# Reading a nanobody interface with RaiA, side chain by side chain

The target is the bacterial ribosome-associated translation inhibitor RaiA.

Target sequence: MSLHLTFNNMRQSEAVLDHVHQMFNELIKITDNKYPFHVRLNKEEDEKYHVGINCNFQSKQLVSNVDDANLYKALGKSIESIKNQVLKKSHKLRKPVR

Starting nanobody, numbered sequentially along the chain: QWQLVESGGGLVQAGGSLRLSCTASGFTSGILLMGWYRQTAGNEREWVAAINQGGNTNYADSVKGRFTISRDNAKNTVYLQMNSLKPEDTAVYYCAAFVGTRYDPNSVDQYWGQGTPVTVSS

Predicted structure:
Amino acid sequence: MSLHLTFNNMRQSEAVLDHVHQMFNELIKITDNKYPFHVRLNKEEDEKYHVGINCNFQSKQLVSNVDDANLYKALGKSIESIKNQVLKKSHKLRKPVR
Amino acid sequence: QWQLVESGGGLVQAGGSLRLSCTASGFTSGILLMGWYRQTAGNEREWVAAINQGGNTNYADSVKGRFTISRDNAKNTVYLQMNSLKPEDTAVYYCAAFVGTRYDPNSVDQYWGQGTPVTVSS
């Protein structure tokens, strides 16, 4: 199991699952599918969504939590945050010494 | 217990065709989406195609017009028809499925097969 997706206070739908699947393709790519992701999609109220993503990547906990009025914007921002954390960890040795 | 089993990989010359199959068994909940990924040695795993329960299909740009994903719901099987194969299609092809969880109807897990190798020679 490499992706665990939870829907809270909202229904799972084919459209949401298709979209989540497509948006995670880049994360699968850059992590070589070696690290499971836990994704929480929460409808907190009308036009207020929360997306949380966790991953234990190379023995470090990556976390994002994003709110947005639009579910897919919240998901996109959350994925971008995790992606940036993955790339930063992967390039740790290239960081300037100060 | 659960299985995703790929088959149909092999060696083929450029311009040729292959048909991959992935059969799902032993899942206690519904399979919501199935798809194919591929990975070359030392490289990233990339998405190829997917089909959902409603029969809607999506493809990566690199395979549109050459590959067709389809399904047989009675057999819990998806197929990837690969035509006009190119050497750059050489990879291990993995089946993946999103499956509902037994104890939480609001949760979905992704599962992977072991992969089937495809080699396209020039």

All structures and binding outcomes here are computational predictions, and none has been measured.

## The CDR loops against RaiA's strand and helix

Round 1 changes N to G at position 58 in CDR2 and D to T at position 109 in CDR3, giving a far poorer predicted binder. In the parent sequence, the best design so far, N58 only grazes RaiA's Q22, while D109 rests against its M1 and hydrogen-bonds to its H4. Losing aspartate seems the likelier cost, but the variant has no reliable modelled pose to check.

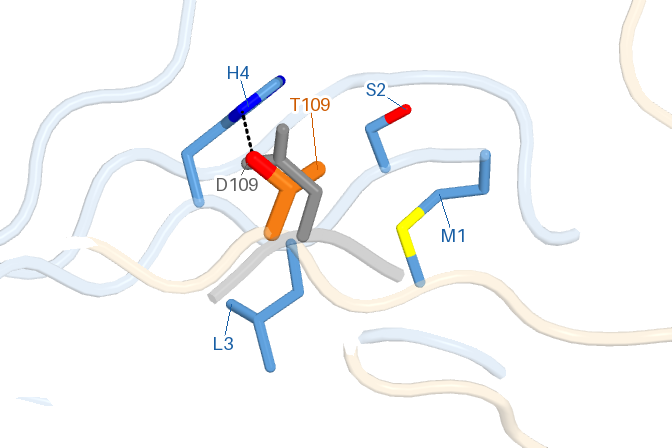
D to T at position 109 beside RaiA's M1 and H4, with the old side chain gray, the new one orange and target residues blue. Dashes in these pictures mark polar contacts in a single prediction; a bond that most other predictions lack is treated as absent in the text.

Round 2 combines L to N at position 33, N to L at 52, S to G at 107 and D to S at 109, and is computed to be highly unfavorable. The parent's CDR1 residue L33 lies against RaiA's helix at L17, D18 and H21, and its CDR2 residue N52 hydrogen-bonds to that same D18. Swapping their greasy and polar characters may spoil both contacts, though the variant cannot be placed with confidence.

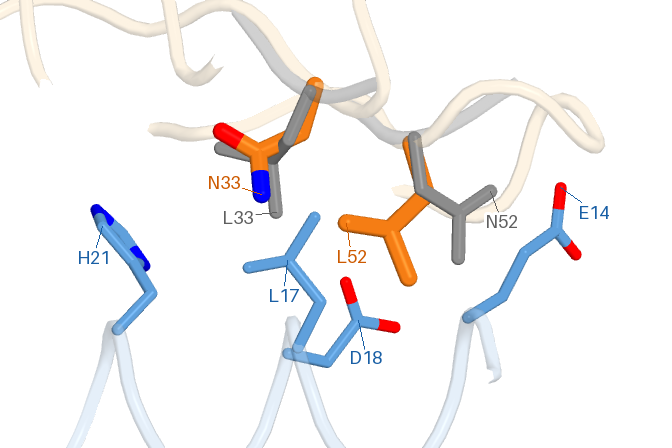
N to L at position 52 and L to N at 33, overlaid on the parent's pose near RaiA's E14, L17, D18 and H21.

With N to E at position 52, G to R at 54, S to K at 107 and V to A at 108, round 3 is far inferior by the score. No dependable pose emerges. Judging from the parent, glutamate at 52 would face the target's acidic E14 and D18, so repulsion is one plausible contributor.

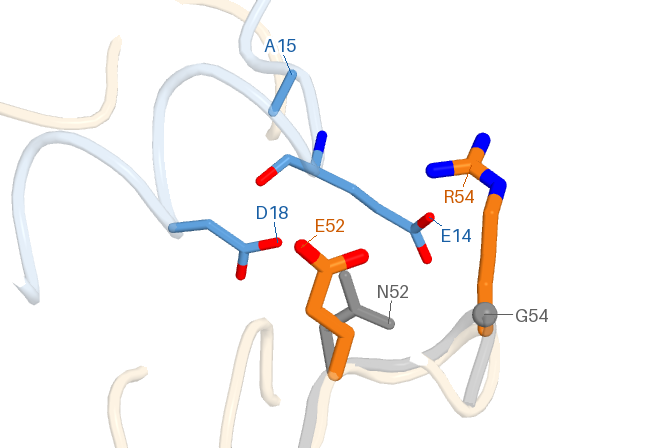
N to E at position 52 and G to R at 54, overlaid on the parent's pose near RaiA's E14 and D18.

Round 4 changes L to H at position 33 and G to H at 54, and is predicted to bind more weakly. The parent's L33 offers the helix a nonpolar surface, and its G54 makes a backbone hydrogen bond to RaiA's E14. A polar ring may fit poorly at either site, but the new arrangement is uncertain.

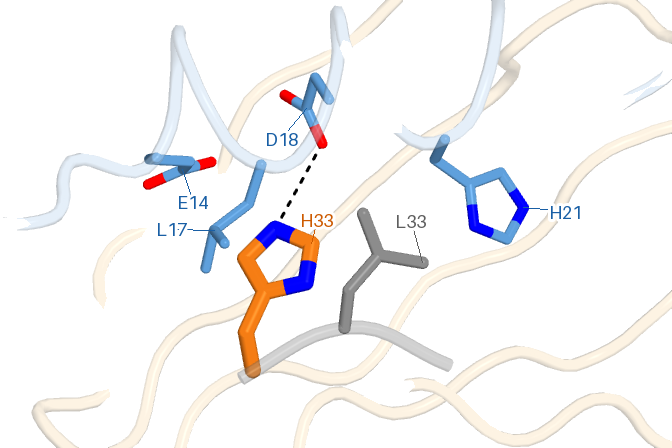
L to H at position 33 beside RaiA's L17, D18 and H21.

## CDR3 between strand and helix

Round 5 changes only Q to F at position 110 in CDR3, and the nanobody is predicted to bind much more tightly. Both residues pair their backbone with RaiA's S2 and L3, as neighboring strands do in a sheet, and both lean on L3. Phenylalanine gives up another hydrogen bond to S2 but reaches the target's H21 and F24, suggesting that a large hydrophobic group suits the space between strand and helix.

Nearby, the binder's S107 gains a hydrogen bond to RaiA's T6, and its Y111 settles against RaiA's M1. This variant becomes the parent sequence.

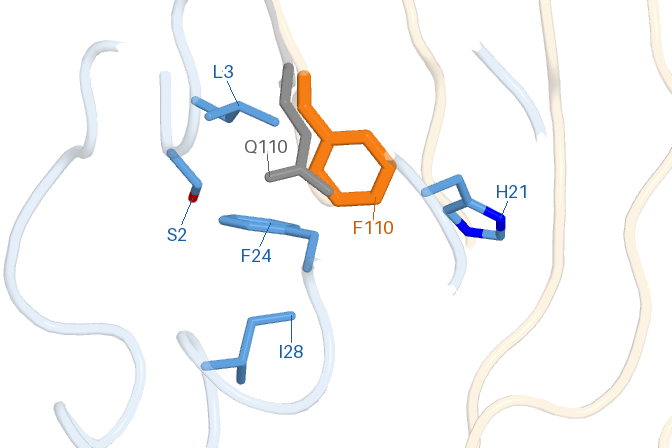
Q to F at position 110 among RaiA's S2, L3, H21 and F24.

Round 6 brings T to P at position 28, N to S at 52, N to D at 106 and F to R at 110, and is a much poorer predicted binder. Arginine would put a charge where the parent's ring meets RaiA's L3, H21 and F24. That could be costly, although with four changes and no trustworthy pose, the cause stays open.

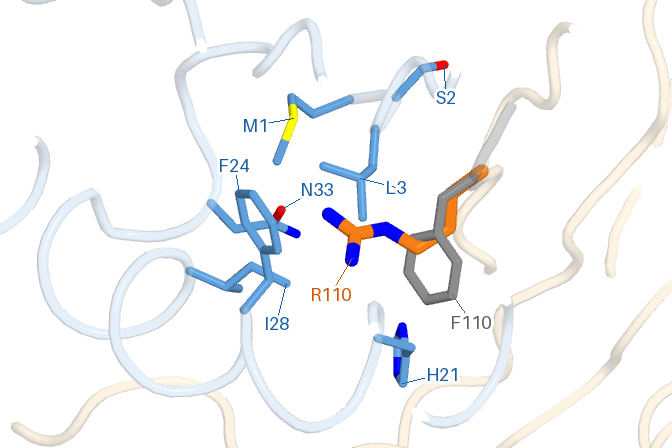
F to R at position 110 near RaiA's L3, H21, F24 and I28.

In round 7, F to Y at position 98 and F to V at 110 are together computed to be strongly unfavorable. Both CDR3 phenylalanines of the parent touch the target's L3 and H21. The variant's placement is unresolved, but adding a hydroxyl to one ring and replacing the other with a short side chain may disrupt this shared packing.

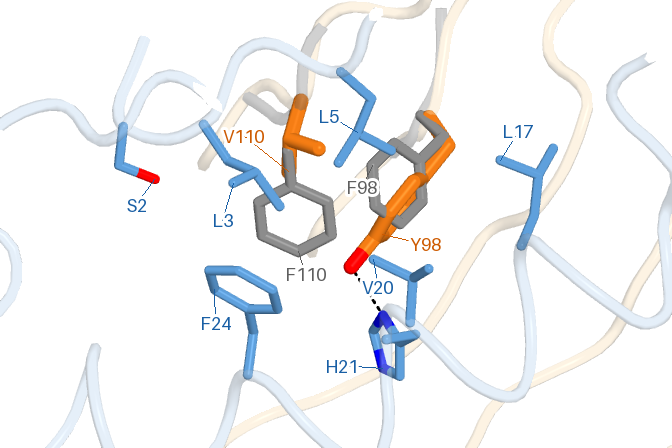
F to Y at position 98 and F to V at 110 near RaiA's L3, L17, H21 and F24.

Round 8, F to M at position 110, is about level with the parent by the score. Methionine keeps the backbone pairing and the contact with RaiA's L3, and touches the target's I28 in place of H21 and F24. A long, flexible hydrophobic chain can apparently stand in for the ring. The parent sequence keeps F110.

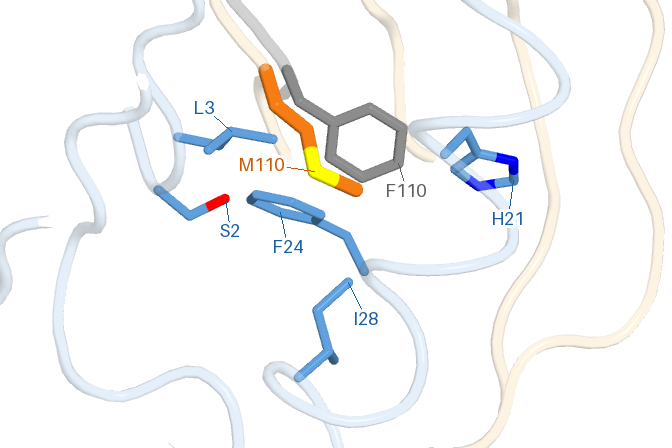
F to M at position 110 among RaiA's L3, H21, F24 and I28.

Round 9 changes L to T at position 32, F to M at 98, N to D at 106 and D to L at 109, and is predicted to bind far more weakly. The parent's L32 and F98 both press on RaiA's L17, and its D109 bonds to RaiA's H4. Thinner packing and a lost polar partner could each matter, but there is no credible pose to distinguish them.

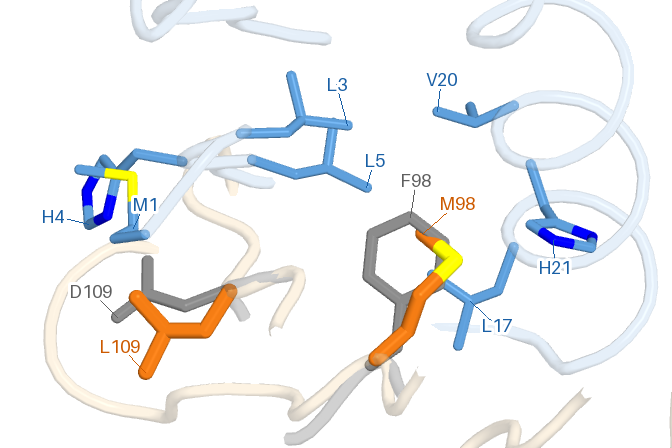
F to M at position 98 and D to L at 109, overlaid on the parent's pose near RaiA's M1, H4, L17 and H21.

Round 10 tries L to I at position 32, N to T at 52, Y to G at 103 and F to R at 110. It is far inferior by the score, with no settled binding geometry. As in round 6, arginine replaces the ring beside RaiA's L3 and F24, which adds to the suspicion about charge there without isolating it.

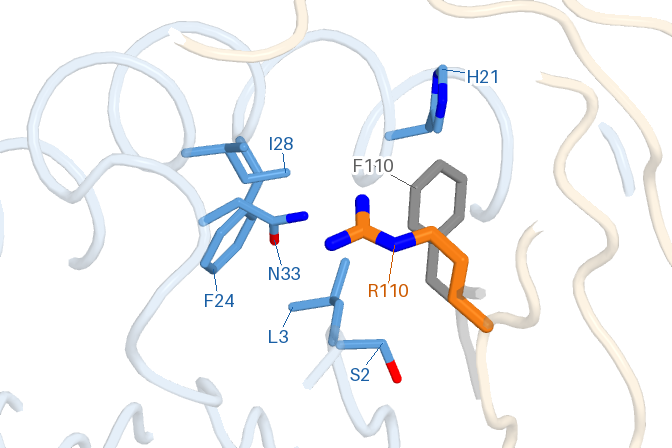
F to R at position 110 beside RaiA's L3, H21 and F24.

## CDR2 and the acidic end of the helix

Round 11 pairs M to A at position 34 with G to S at 54 and yields a better predicted binder. Serine retains the backbone hydrogen bond to RaiA's E14 and adds another, as befits a hydroxyl near a carboxylate. The binder's position 34, in CDR1, has no lasting target contact before or after, but could act through loop shape, so neither change gets sole credit.

Both are carried forward, even though the binder's S107 loses its bond to RaiA's T6 and its F110 loses touch with RaiA's F24.

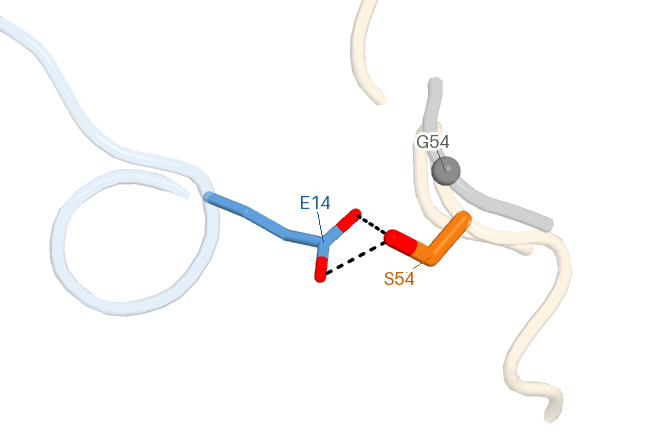
G to S at position 54 beside RaiA's E14.

Round 12, N to K at position 52 with S to F at 107, is computed to be unfavorable. Lysine might seem a natural partner for an acidic patch, yet it only rests against RaiA's E14 and loses asparagine's hydrogen bond to D18. The binder's S54 and Y37 also lose bonds, to the target's E14 and N25 respectively. The gains, including the new ring's packing on RaiA's H4 and T6, apparently do not compensate.

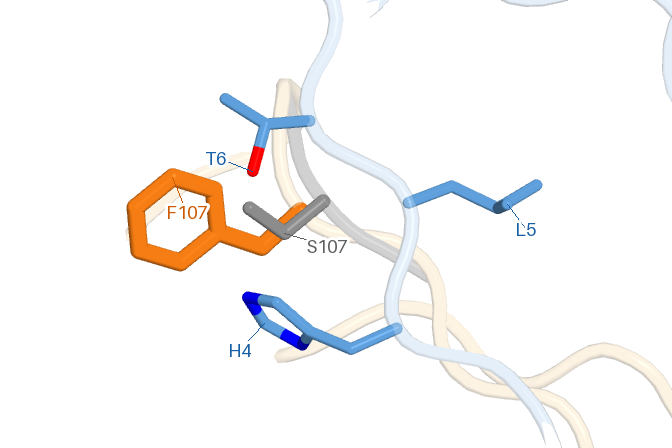
S to F at position 107 along RaiA's H4, L5 and T6.

## The paired strands and their side chains

Round 13 changes V to Y at position 108 and F to P at 110, and is predicted to bind much more weakly. In the parent, these positions pair through the backbone with RaiA's L5 and with its S2 and L3. Proline lacks the amide hydrogen used in such pairing, and tyrosine may be too bulky. Both are inferences, since no convincing complex is predicted.

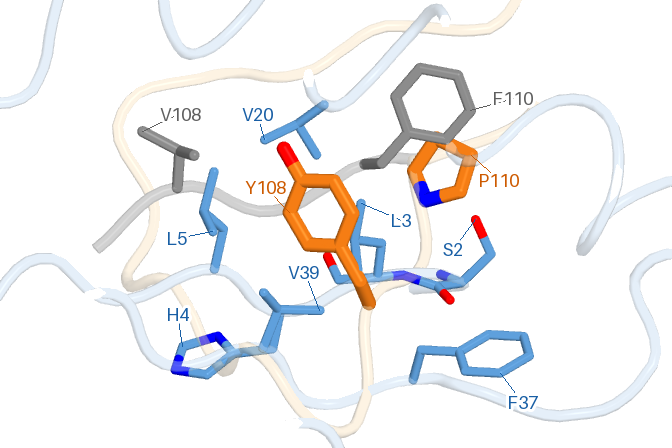
V to Y at position 108 and F to P at 110, overlaid on the parent's pose near RaiA's S2, L3 and L5.

Round 14 combines S to G at position 54, T to V at 101, N to Q at 106 and F to Y at 110, and is superior by the score. Tyrosine preserves the backbone pairing and the packing on RaiA's L3 and H21, reaches I28 and adds a hydrogen bond to H21. The binder's Q106 keeps the backbone bond to RaiA's F7, its V101 makes no persistent contact, and its G54 only brushes RaiA's E14.

Elsewhere, the binder's N52 now hydrogen-bonds to E14, and its E44 forms a salt bridge with RaiA's K29. Tyrosine's hydroxyl is an appealing explanation, but it is not tested alone. All four changes enter the parent sequence.

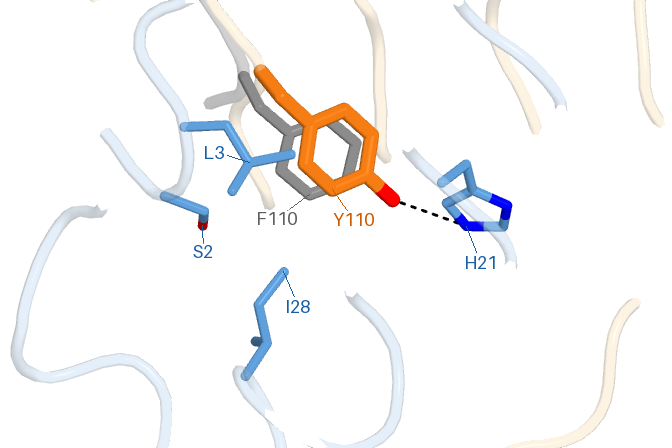
F to Y at position 110 among RaiA's S2, L3, H21 and I28.

Round 15 changes Q to N at position 106 and Y to A at 110, making a far poorer predicted binder. Backbone pairing survives at both positions, but alanine cannot reach RaiA's H21 or I28. Since earlier parents also carried N106, the missing ring is the likelier cause, and strand pairing alone seems insufficient.

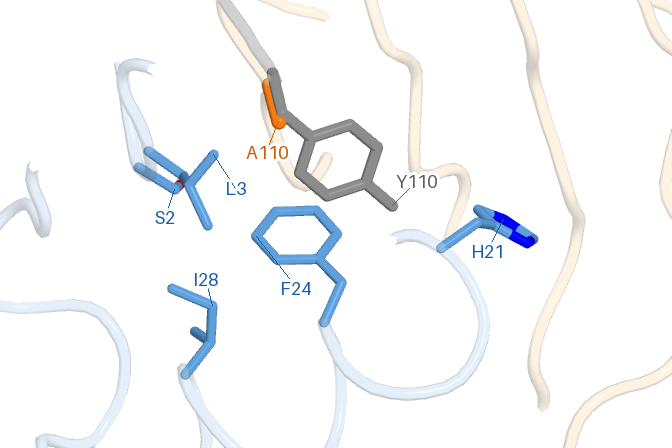
Y to A at position 110 near RaiA's L3, H21 and I28.

## CDR1 and its neighbors along the helix

In round 16, L to V at position 33 and N to E at 52 are computed to be very unfavorable. Valine still touches RaiA's E14 and L17, as leucine does. Glutamate, however, replaces a hydrogen bond to E14 with a nearby like charge, which points to repulsion. The binder's F98 and V108 also lose some packing.

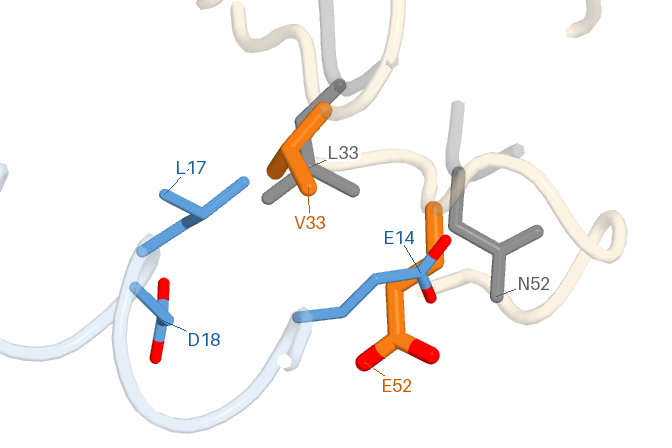
L to V at position 33 and N to E at 52 beside RaiA's E14, L17 and D18.

Round 17 changes L to P at position 32, L to F at 33, D to A at 109 and Y to F at 110, and is predicted to bind far more weakly. Both CDR1 positions still touch RaiA's L17, with the new F33 trading the target's E14 for D18 and H21. The CDR3 changes remove hydrogen bonds to RaiA's H4 and H21. Phenylalanine at 110 serves well in earlier parents, so the other changes probably contribute.

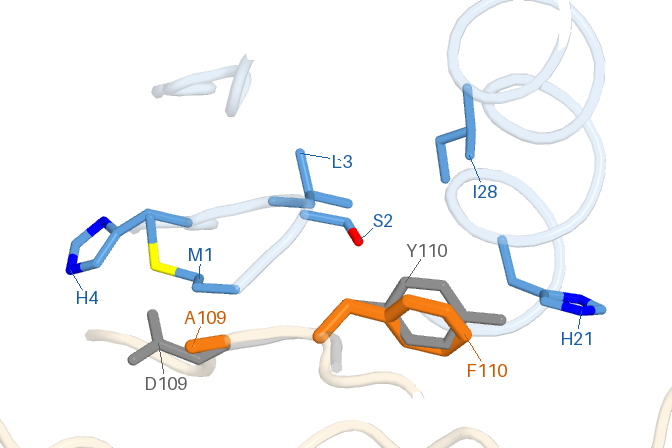
Y to F at position 110 and D to A at 109 near RaiA's M1, L3, H4 and H21.

## What RaiA wants from a binder

The top-ranked design comes from round 14. It is a far better predicted binder than the start and has a confidently modelled interface. Its net changes are M to A at position 34, T to V at 101, N to Q at 106 and Q to Y at 110.

Final sequence: QWQLVESGGGLVQAGGSLRLSCTASGFTSGILLAGWYRQTAGNEREWVAAINQGGNTNYADSVKGRFTISRDNAKNTVYLQMNSLKPEDTAVYYCAAFVGVRYDPQSVDYYWGQGTPVTVSS

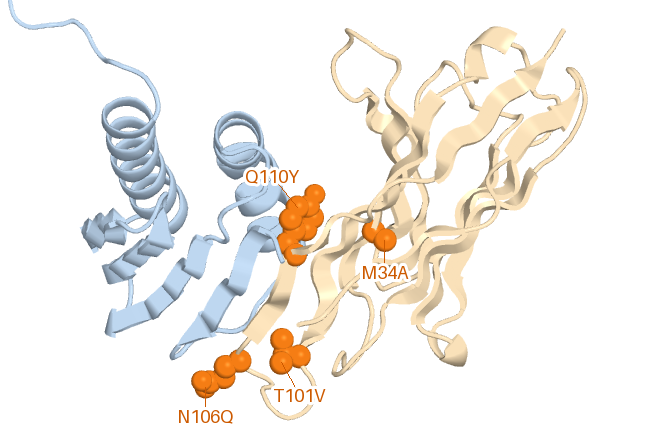
The whole final complex, with RaiA pale blue, the nanobody pale orange and side chains that differ from the start as orange spheres.

The predictions favor a CDR3 that pairs with RaiA's first strand through the backbone at binder positions 106, 108 and 110. The clearest side-chain preference is for a large, mostly hydrophobic residue at 110 that spans from the target's L3 to its helix. Phenylalanine far outranks glutamine, methionine is comparable to phenylalanine, and the top design uses tyrosine.

Around that anchor, the favored design keeps nonpolar L32, L33, F98 and V108 against RaiA's L17. It also matches polar groups: the binder's D109 with the target's H4, neutral N52 with the target's E14, and framework residues Y37 and E44 with the target's H21 and K29.

The predictions argue against negative charge at binder position 52, against small residues, proline or arginine at 110, and against giving up D109 or F98. These warnings come from rounds with several changes, so they are less certain than the preference for hydrophobic bulk at 110.